# Shaping a minibinder against VapD

The target is the virulence-associated protein VapD from an unclassified Parabacteroides, or possibly one domain of it. The site is mostly helical, with hydrophobic side chains among polar and charged ones. All structures and binding outcomes here come from computer prediction, not experiment.

Target sequence: MHGIYLTFEKSKNASLLKKDICRLLSNNGFKPISDTFYICHDDGLLNIFRVIQSLKENVSFKDYIRDIHAFKMEDFSSFTDIIKE

Starting binder, 94 residues: NSKSTFNFETKKGKVEIVMPPVKGNGPEASREFFKELDKNGVSIDDLLNSIKSFMKTPQQKKMMHELIDEFIEYFEKYEGDEEVIKKLEELKKN

A model of the two together, with the target as the first chain:
Amino acid sequence: MHGIYLTFEKSKNASLLKKDICRLLSNNGFKPISDTFYICHDDGLLNIFRVIQSLKENVSFKDYIRDIHAFKMEDFSSFTDIIKE
Amino acid sequence: NSKSTFNFETKKGKVEIVMPPVKGNGPEASREFFKELDKNGVSIDDLLNSIKSFMKTPQQKKMMHELIDEFIEYFEKYEGDEEVIKKLEELKKN
């Protein structure tokens, strides 16, 4: 299982760029946990390679993304629904 | 649009490969990827050049070395291609 974490620059186009980035990551097997955190439940290494390649090819994404981190994880749990009850 | 693309520089120009996300784990997960590379005329050298461009920092190298290890396992298990395995091992020296 792999995760991707992103941070973003300020942009007047932030809403559109975040939607397009979410679509890109979703098309590469990464489910959104938030705007900044995505997970792939399967082996994500090849999908990470494709995502990084695609982000590098798009100037708008390259200039908008401040940081992008990829990591391997054994498990993941979200407790957001519990704390927001 | 659930599809995504790989892009490779080849001797015949830029090649775009459209395929669904890779599913599963280990060397089996690479099978569809390598089938599509072969189908689209993307050589192992073209792939290695692309991977090398993502290996500028120690952290990037660590992640790319893990990907290279999955490819080595694939070729050891399913193709038995010693020349490709040598090229992959050589890339890991970076």

Each mutant is compared with the parent, the best design so far. Swapped residues belong to the binder, and the residues they touch belong to the target.

## The loop and the helical face

Loop residue Asn25 rests against target Asp43 and hydrogen-bonds to its backbone. What does Asn25Ser do?

Result: Computed binding goes up, and this mutant becomes the parent. Serine still touches Asp43 but loses the hydrogen bond, which seems dispensable. The contacts do not explain the gain.

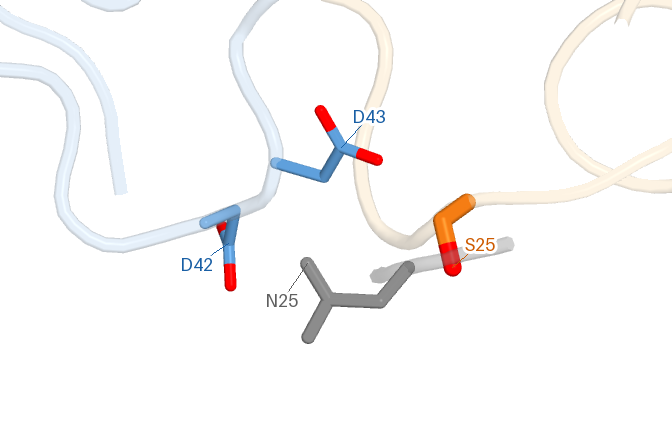
Asn25Ser near Asp42 and Asp43, with the old side chain gray, the new one orange and target residues blue. Dashes in these pictures mark polar contacts in a single prediction; the text goes by what most predictions agree on, which may be fewer bonds.

Ile51, in the second helix, lies against target Phe49. How does Ile51Tyr fare?

Result: Predicted affinity is lower. Tyrosine only grazes Leu46, Phe49 and Gln53, while binder Phe8 and Leu47 lose Phe49. The larger ring probably disrupts this hydrophobic cluster.

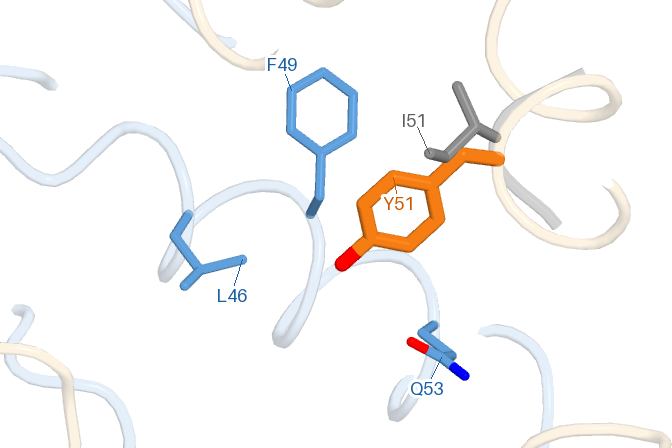
Ile51Tyr beside target Leu46, Phe49 and Gln53.

Glu70, in the third helix, sits near target Asp43, another negative charge. What follows from Glu70Ile?

Result: The swap is predicted to be harmful. Isoleucine removes the like-charge pairing but scarcely reaches Asp43 or Leu45, and may suit this polar edge poorly.

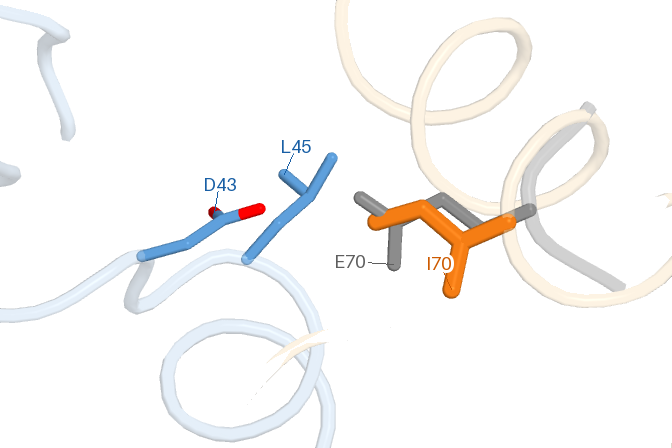
Glu70Ile with target Asp43 and Leu45.

Glu9, on the first strand, is near the like-charged Glu57, Ser25 touches Asp43, and Ser50, in the second helix, hydrogen-bonds to Gln53. What about Glu9Gln/Ser25Arg/Ser50Arg?

Result: Computed binding holds about level, so the parent stays. Gln9 touches Glu57, Arg25 forms a salt bridge with Asp43, and Arg50 keeps the Gln53 bond while pairing with Glu57. Both binder arginines also approach target lysines, which may offset the attraction.

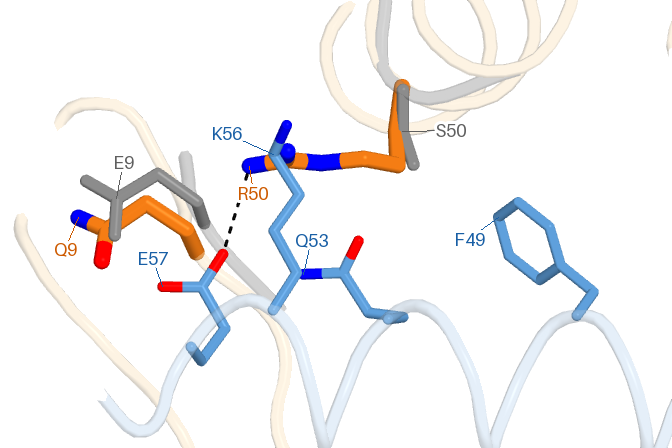
Ser50Arg and Glu9Gln near target Phe49, Gln53, Lys56 and Glu57.

Glu70 still faces Asp43. What happens when Glu70Arg reverses its charge?

Result: Computed binding goes down. Arginine makes a salt bridge with Asp43 and touches Leu45, but also nears target Lys72. With both charges nearby, it may simply trade one repulsion for another.

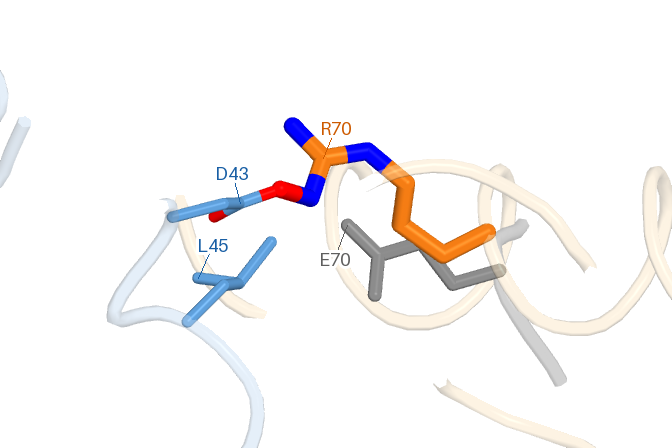
Glu70Arg beside target Asp43 and Leu45.

Met19, on the second strand, meets target Arg50 through contact and a backbone hydrogen bond. Glu9 remains near Glu57, and Ser50 bonds to Gln53. How does Glu9Lys/Met19Asp/Ser50His compare?

Result: The trio is predicted to be harmful. His50 keeps the Gln53 bond and touches Phe49, but Lys9 and Asp19 hold no lasting contact. Losing methionine's hold on Arg50 may matter, though no swap is isolated.

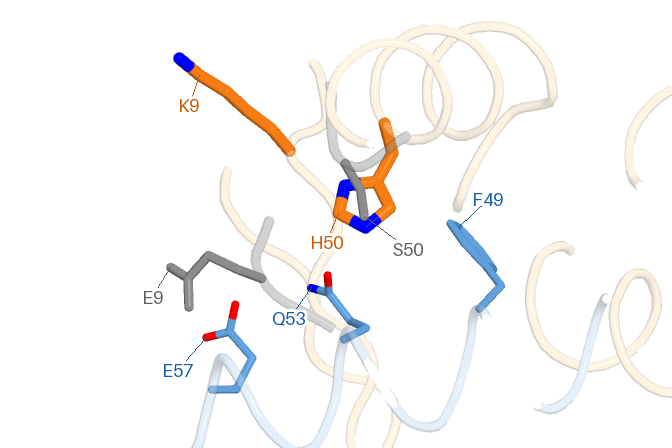
Ser50His and Glu9Lys near target Phe49, Gln53 and Glu57.

## The first strand and the rim

Phe6, on the first strand, leans on target Arg50. What comes of Phe6Val?

Result: Predicted affinity is higher, making this the new parent. Valine lies against Gln53 and Ser54, and binder Val22 gains a backbone hydrogen bond with Asn27. A compact, strand-favoring side chain may let the binder settle more closely.

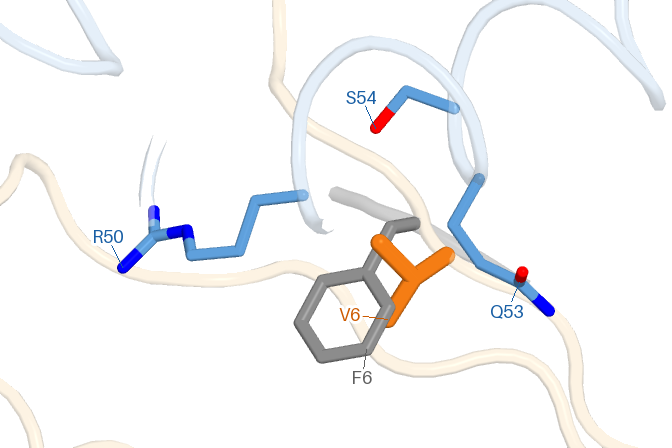
Phe6Val near target Arg50, Gln53 and Ser54, with the old binder overlaid on the new pose.

Met19 touches Arg50, Glu70 touches Leu45 beside Asp43, and Phe71, also in the third helix, touches Leu46. What does Met19Val/Glu70Val/Phe71Leu do?

Result: Computed binding falls. Val19 keeps Arg50, but Val70 only brushes the target and Leu71 loses Leu46. Shorter side chains probably leave the target's leucines less covered, though the blame cannot be divided.

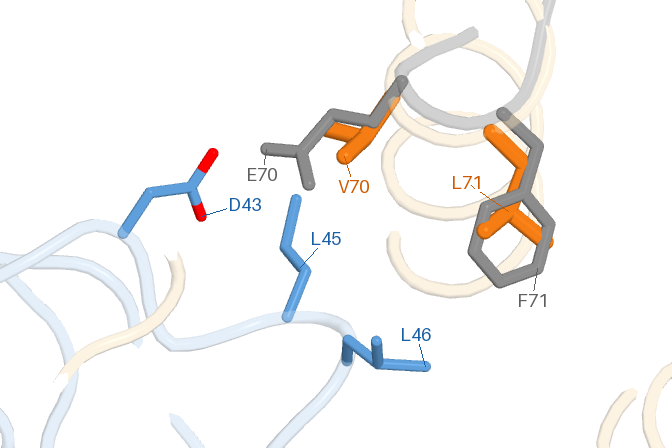
Glu70Val and Phe71Leu with target Asp43, Leu45 and Leu46.

Ser2, near the chain's start, touches Asp20 and Arg23. Leu67, in the third helix, covers Leu45, Leu46 and Phe49, and Glu70 adjoins Asp43 and Leu45. And Ser2Lys/Leu67Ala/Glu70Gln?

Result: This mutant has lower predicted affinity. Gln70 hydrogen-bonds to Asp43, but Lys2 makes no stable contact and Ala67 hardly reaches Leu45. Lost hydrophobic packing is a plausible cause, untested on its own.

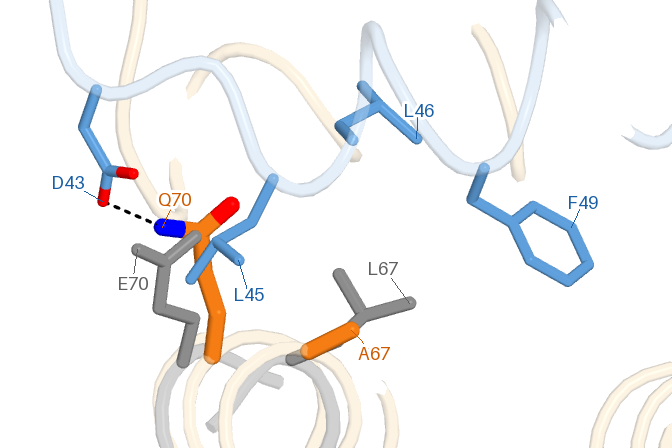
Glu70Gln and Leu67Ala near target Asp43, Leu45, Leu46 and Phe49.

In this parent, Ser25 touches target Asp42. What is the effect of Ser25Lys?

Result: The swap is predicted to be harmless but no improvement, and serine stays. Lysine forms a salt bridge with Asp42, which may be worth little where water competes for both charges.

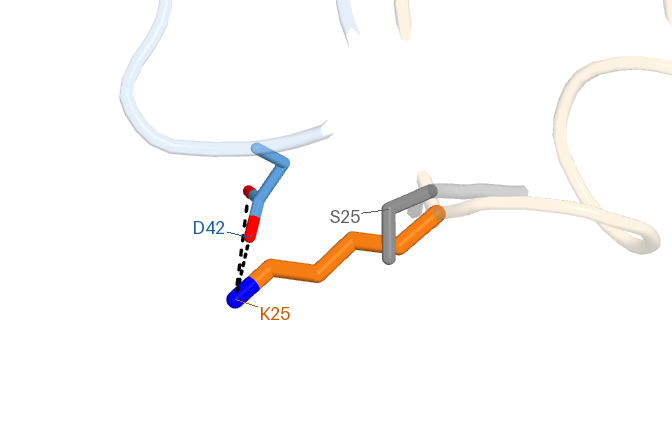
Ser25Lys beside target Asp42.

Along the first strand, Ser4 hydrogen-bonds to Asn28 and Ser54, Asn7 touches Glu57 and makes a backbone hydrogen bond to Gln53, and Glu9 now has no regular partner. How does Ser4Ala/Asn7Pro/Glu9Arg fare?

Result: The combination is predicted to be helpful, and all three swaps carry forward. Ala4 rests on Asn27, while Pro7 keeps its predecessor's contacts and adds Ser54. Arg9 forms a salt bridge with Glu57 as binder Lys14 loses its own. A stiffer strand and the new charge pairing could both contribute.

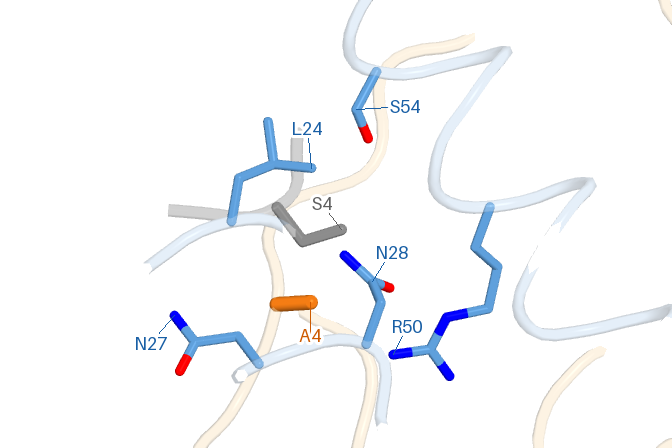
Ser4Ala among target Leu24, Asn27, Asn28, Arg50 and Ser54.

## Around target Phe49 and Gln53

Ser30, in the first helix, grazes Leu46. In the third, Glu66 touches Leu45, and Leu67 touches Leu45 and Phe49. What follows from Ser30Asp/Glu66Asp/Leu67Phe?

Result: Computed binding goes down. Asp30 still grazes Leu46, Asp66 trades Leu45 for a salt bridge with Lys72, and Phe67 adds Leu46. Binder Val22 and Met63 lose hydrophobic contacts, so crowding by the ring is possible, though not isolated.

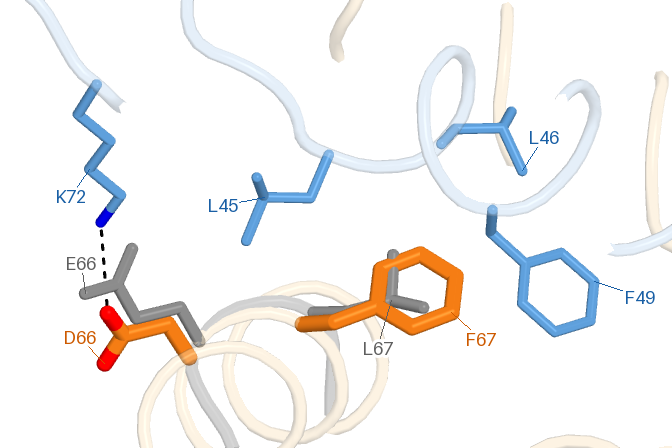
Leu67Phe and Glu66Asp with target Leu45, Leu46, Phe49 and Lys72.

Phe8, on the first strand, meets target Phe49. What does Phe8Asn do?

Result: Predicted affinity is far lower. Asparagine finds no lasting partner, the pose shifts, and binder Ala4 and Val6 lose contacts. The aromatic ring probably anchors the strand in a way a small polar group cannot.

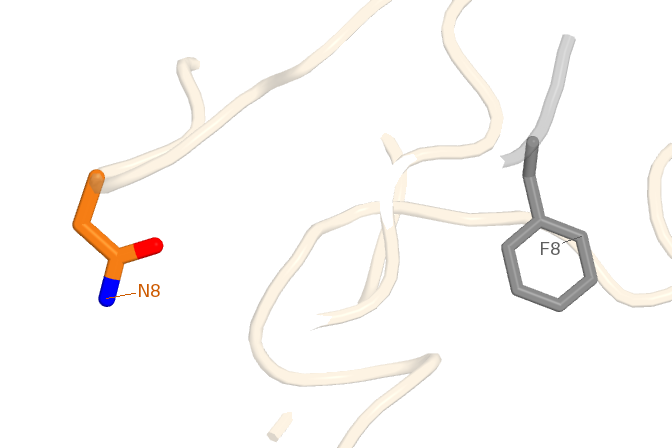
Phe8Asn, with the old binder overlaid on the new pose.

Phe54, in the second helix, spans target Phe49, Ile52, Gln53 and Lys56. How does Phe54Met compare?

Result: Computed binding is about unchanged, and the parent stands. Methionine keeps these partners except Lys56, suggesting that a large hydrophobic side chain serves without a ring.

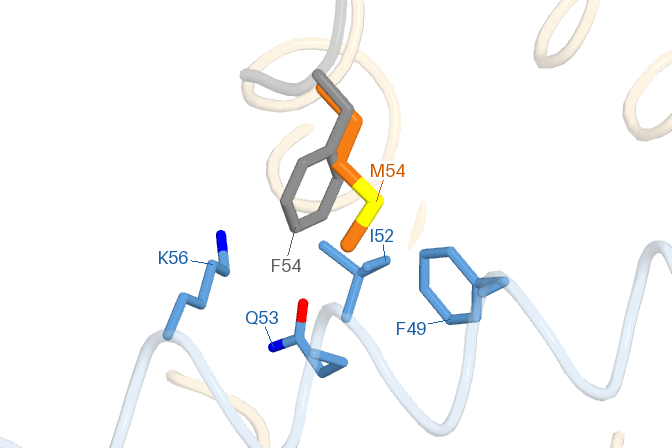
Phe54Met against target Phe49, Ile52, Gln53 and Lys56.

Pro7 touches Ser54 and Glu57, with its backbone bonded to Gln53. What about Pro7Leu?

Result: This swap is predicted to be harmful. Leucine retains the backbone bond and Glu57 but loses Ser54. Proline's compact, rigid ring likely fits this spot better.

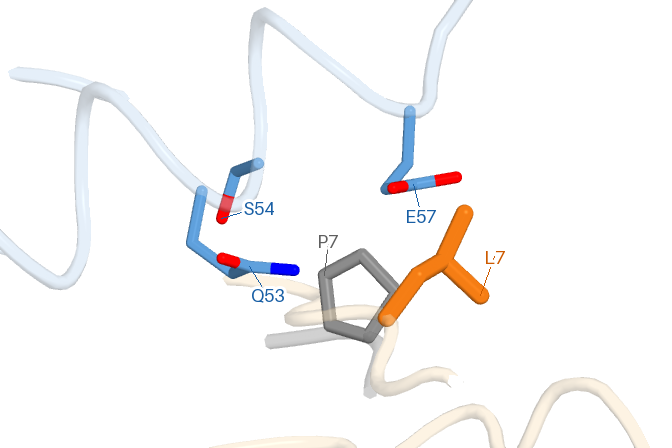
Pro7Leu near target Gln53, Ser54 and Glu57.

Phe54 still covers Phe49, Ile52, Gln53 and Lys56. What happens with Phe54Tyr?

Result: Predicted affinity stays much the same, so phenylalanine remains. Tyrosine keeps these contacts and hydrogen-bonds to Gln53, but binder Ser50 loses its bond there and Phe8 loses Phe49. The changes may cancel.

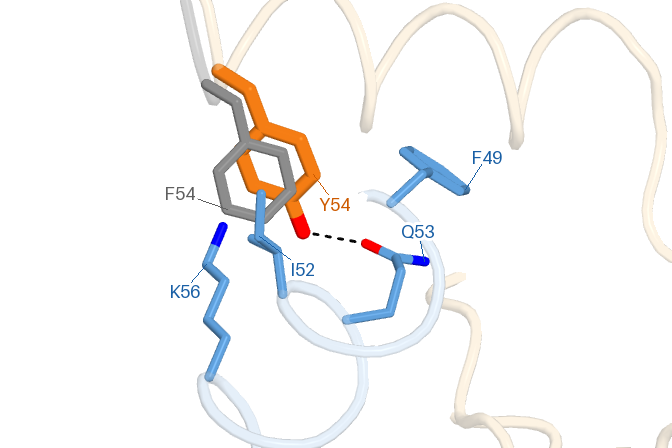
Phe54Tyr against target Phe49, Ile52, Gln53 and Lys56.

## What the target wants

The best design carries Ser4Ala/Phe6Val/Asn7Pro/Glu9Arg/Asn25Ser. Its predicted affinity is far higher than the starting binder's, and its interface is modelled with confidence.

Final sequence: NSKATVPFRTKKGKVEIVMPPVKGSGPEASREFFKELDKNGVSIDDLLNSIKSFMKTPQQKKMMHELIDEFIEYFEKYEGDEEVIKKLEELKKN

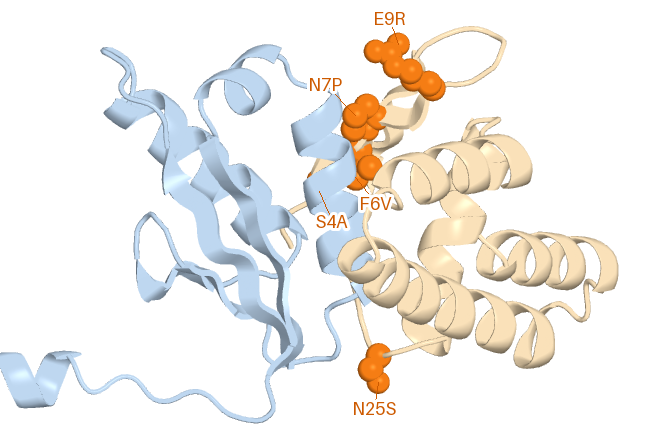
The final complex, with the target pale blue, the binder pale orange and side chains changed from the start as orange spheres.

The predictions favor close hydrophobic cover over target Leu45, Leu46 and Phe49. Binder Phe8 and Ile51 matter most clearly, while the support for Leu67 and Phe71 comes from combined swaps. Position 54 accepts phenylalanine, methionine or tyrosine.

Along target Gln53, Ser54 and Glu57, they favor compact strand residues: valine at binder position 6 and proline at 7. Ala4 and Arg9 are supported only as part of a group. In the loop, serine or lysine serves at 25.

They disfavor a small polar residue at binder position 8, tyrosine at 51, and replacing Glu70 with isoleucine or arginine, despite its like-charged neighbor. An added salt bridge or hydrogen bond is not enough by itself to raise predicted affinity.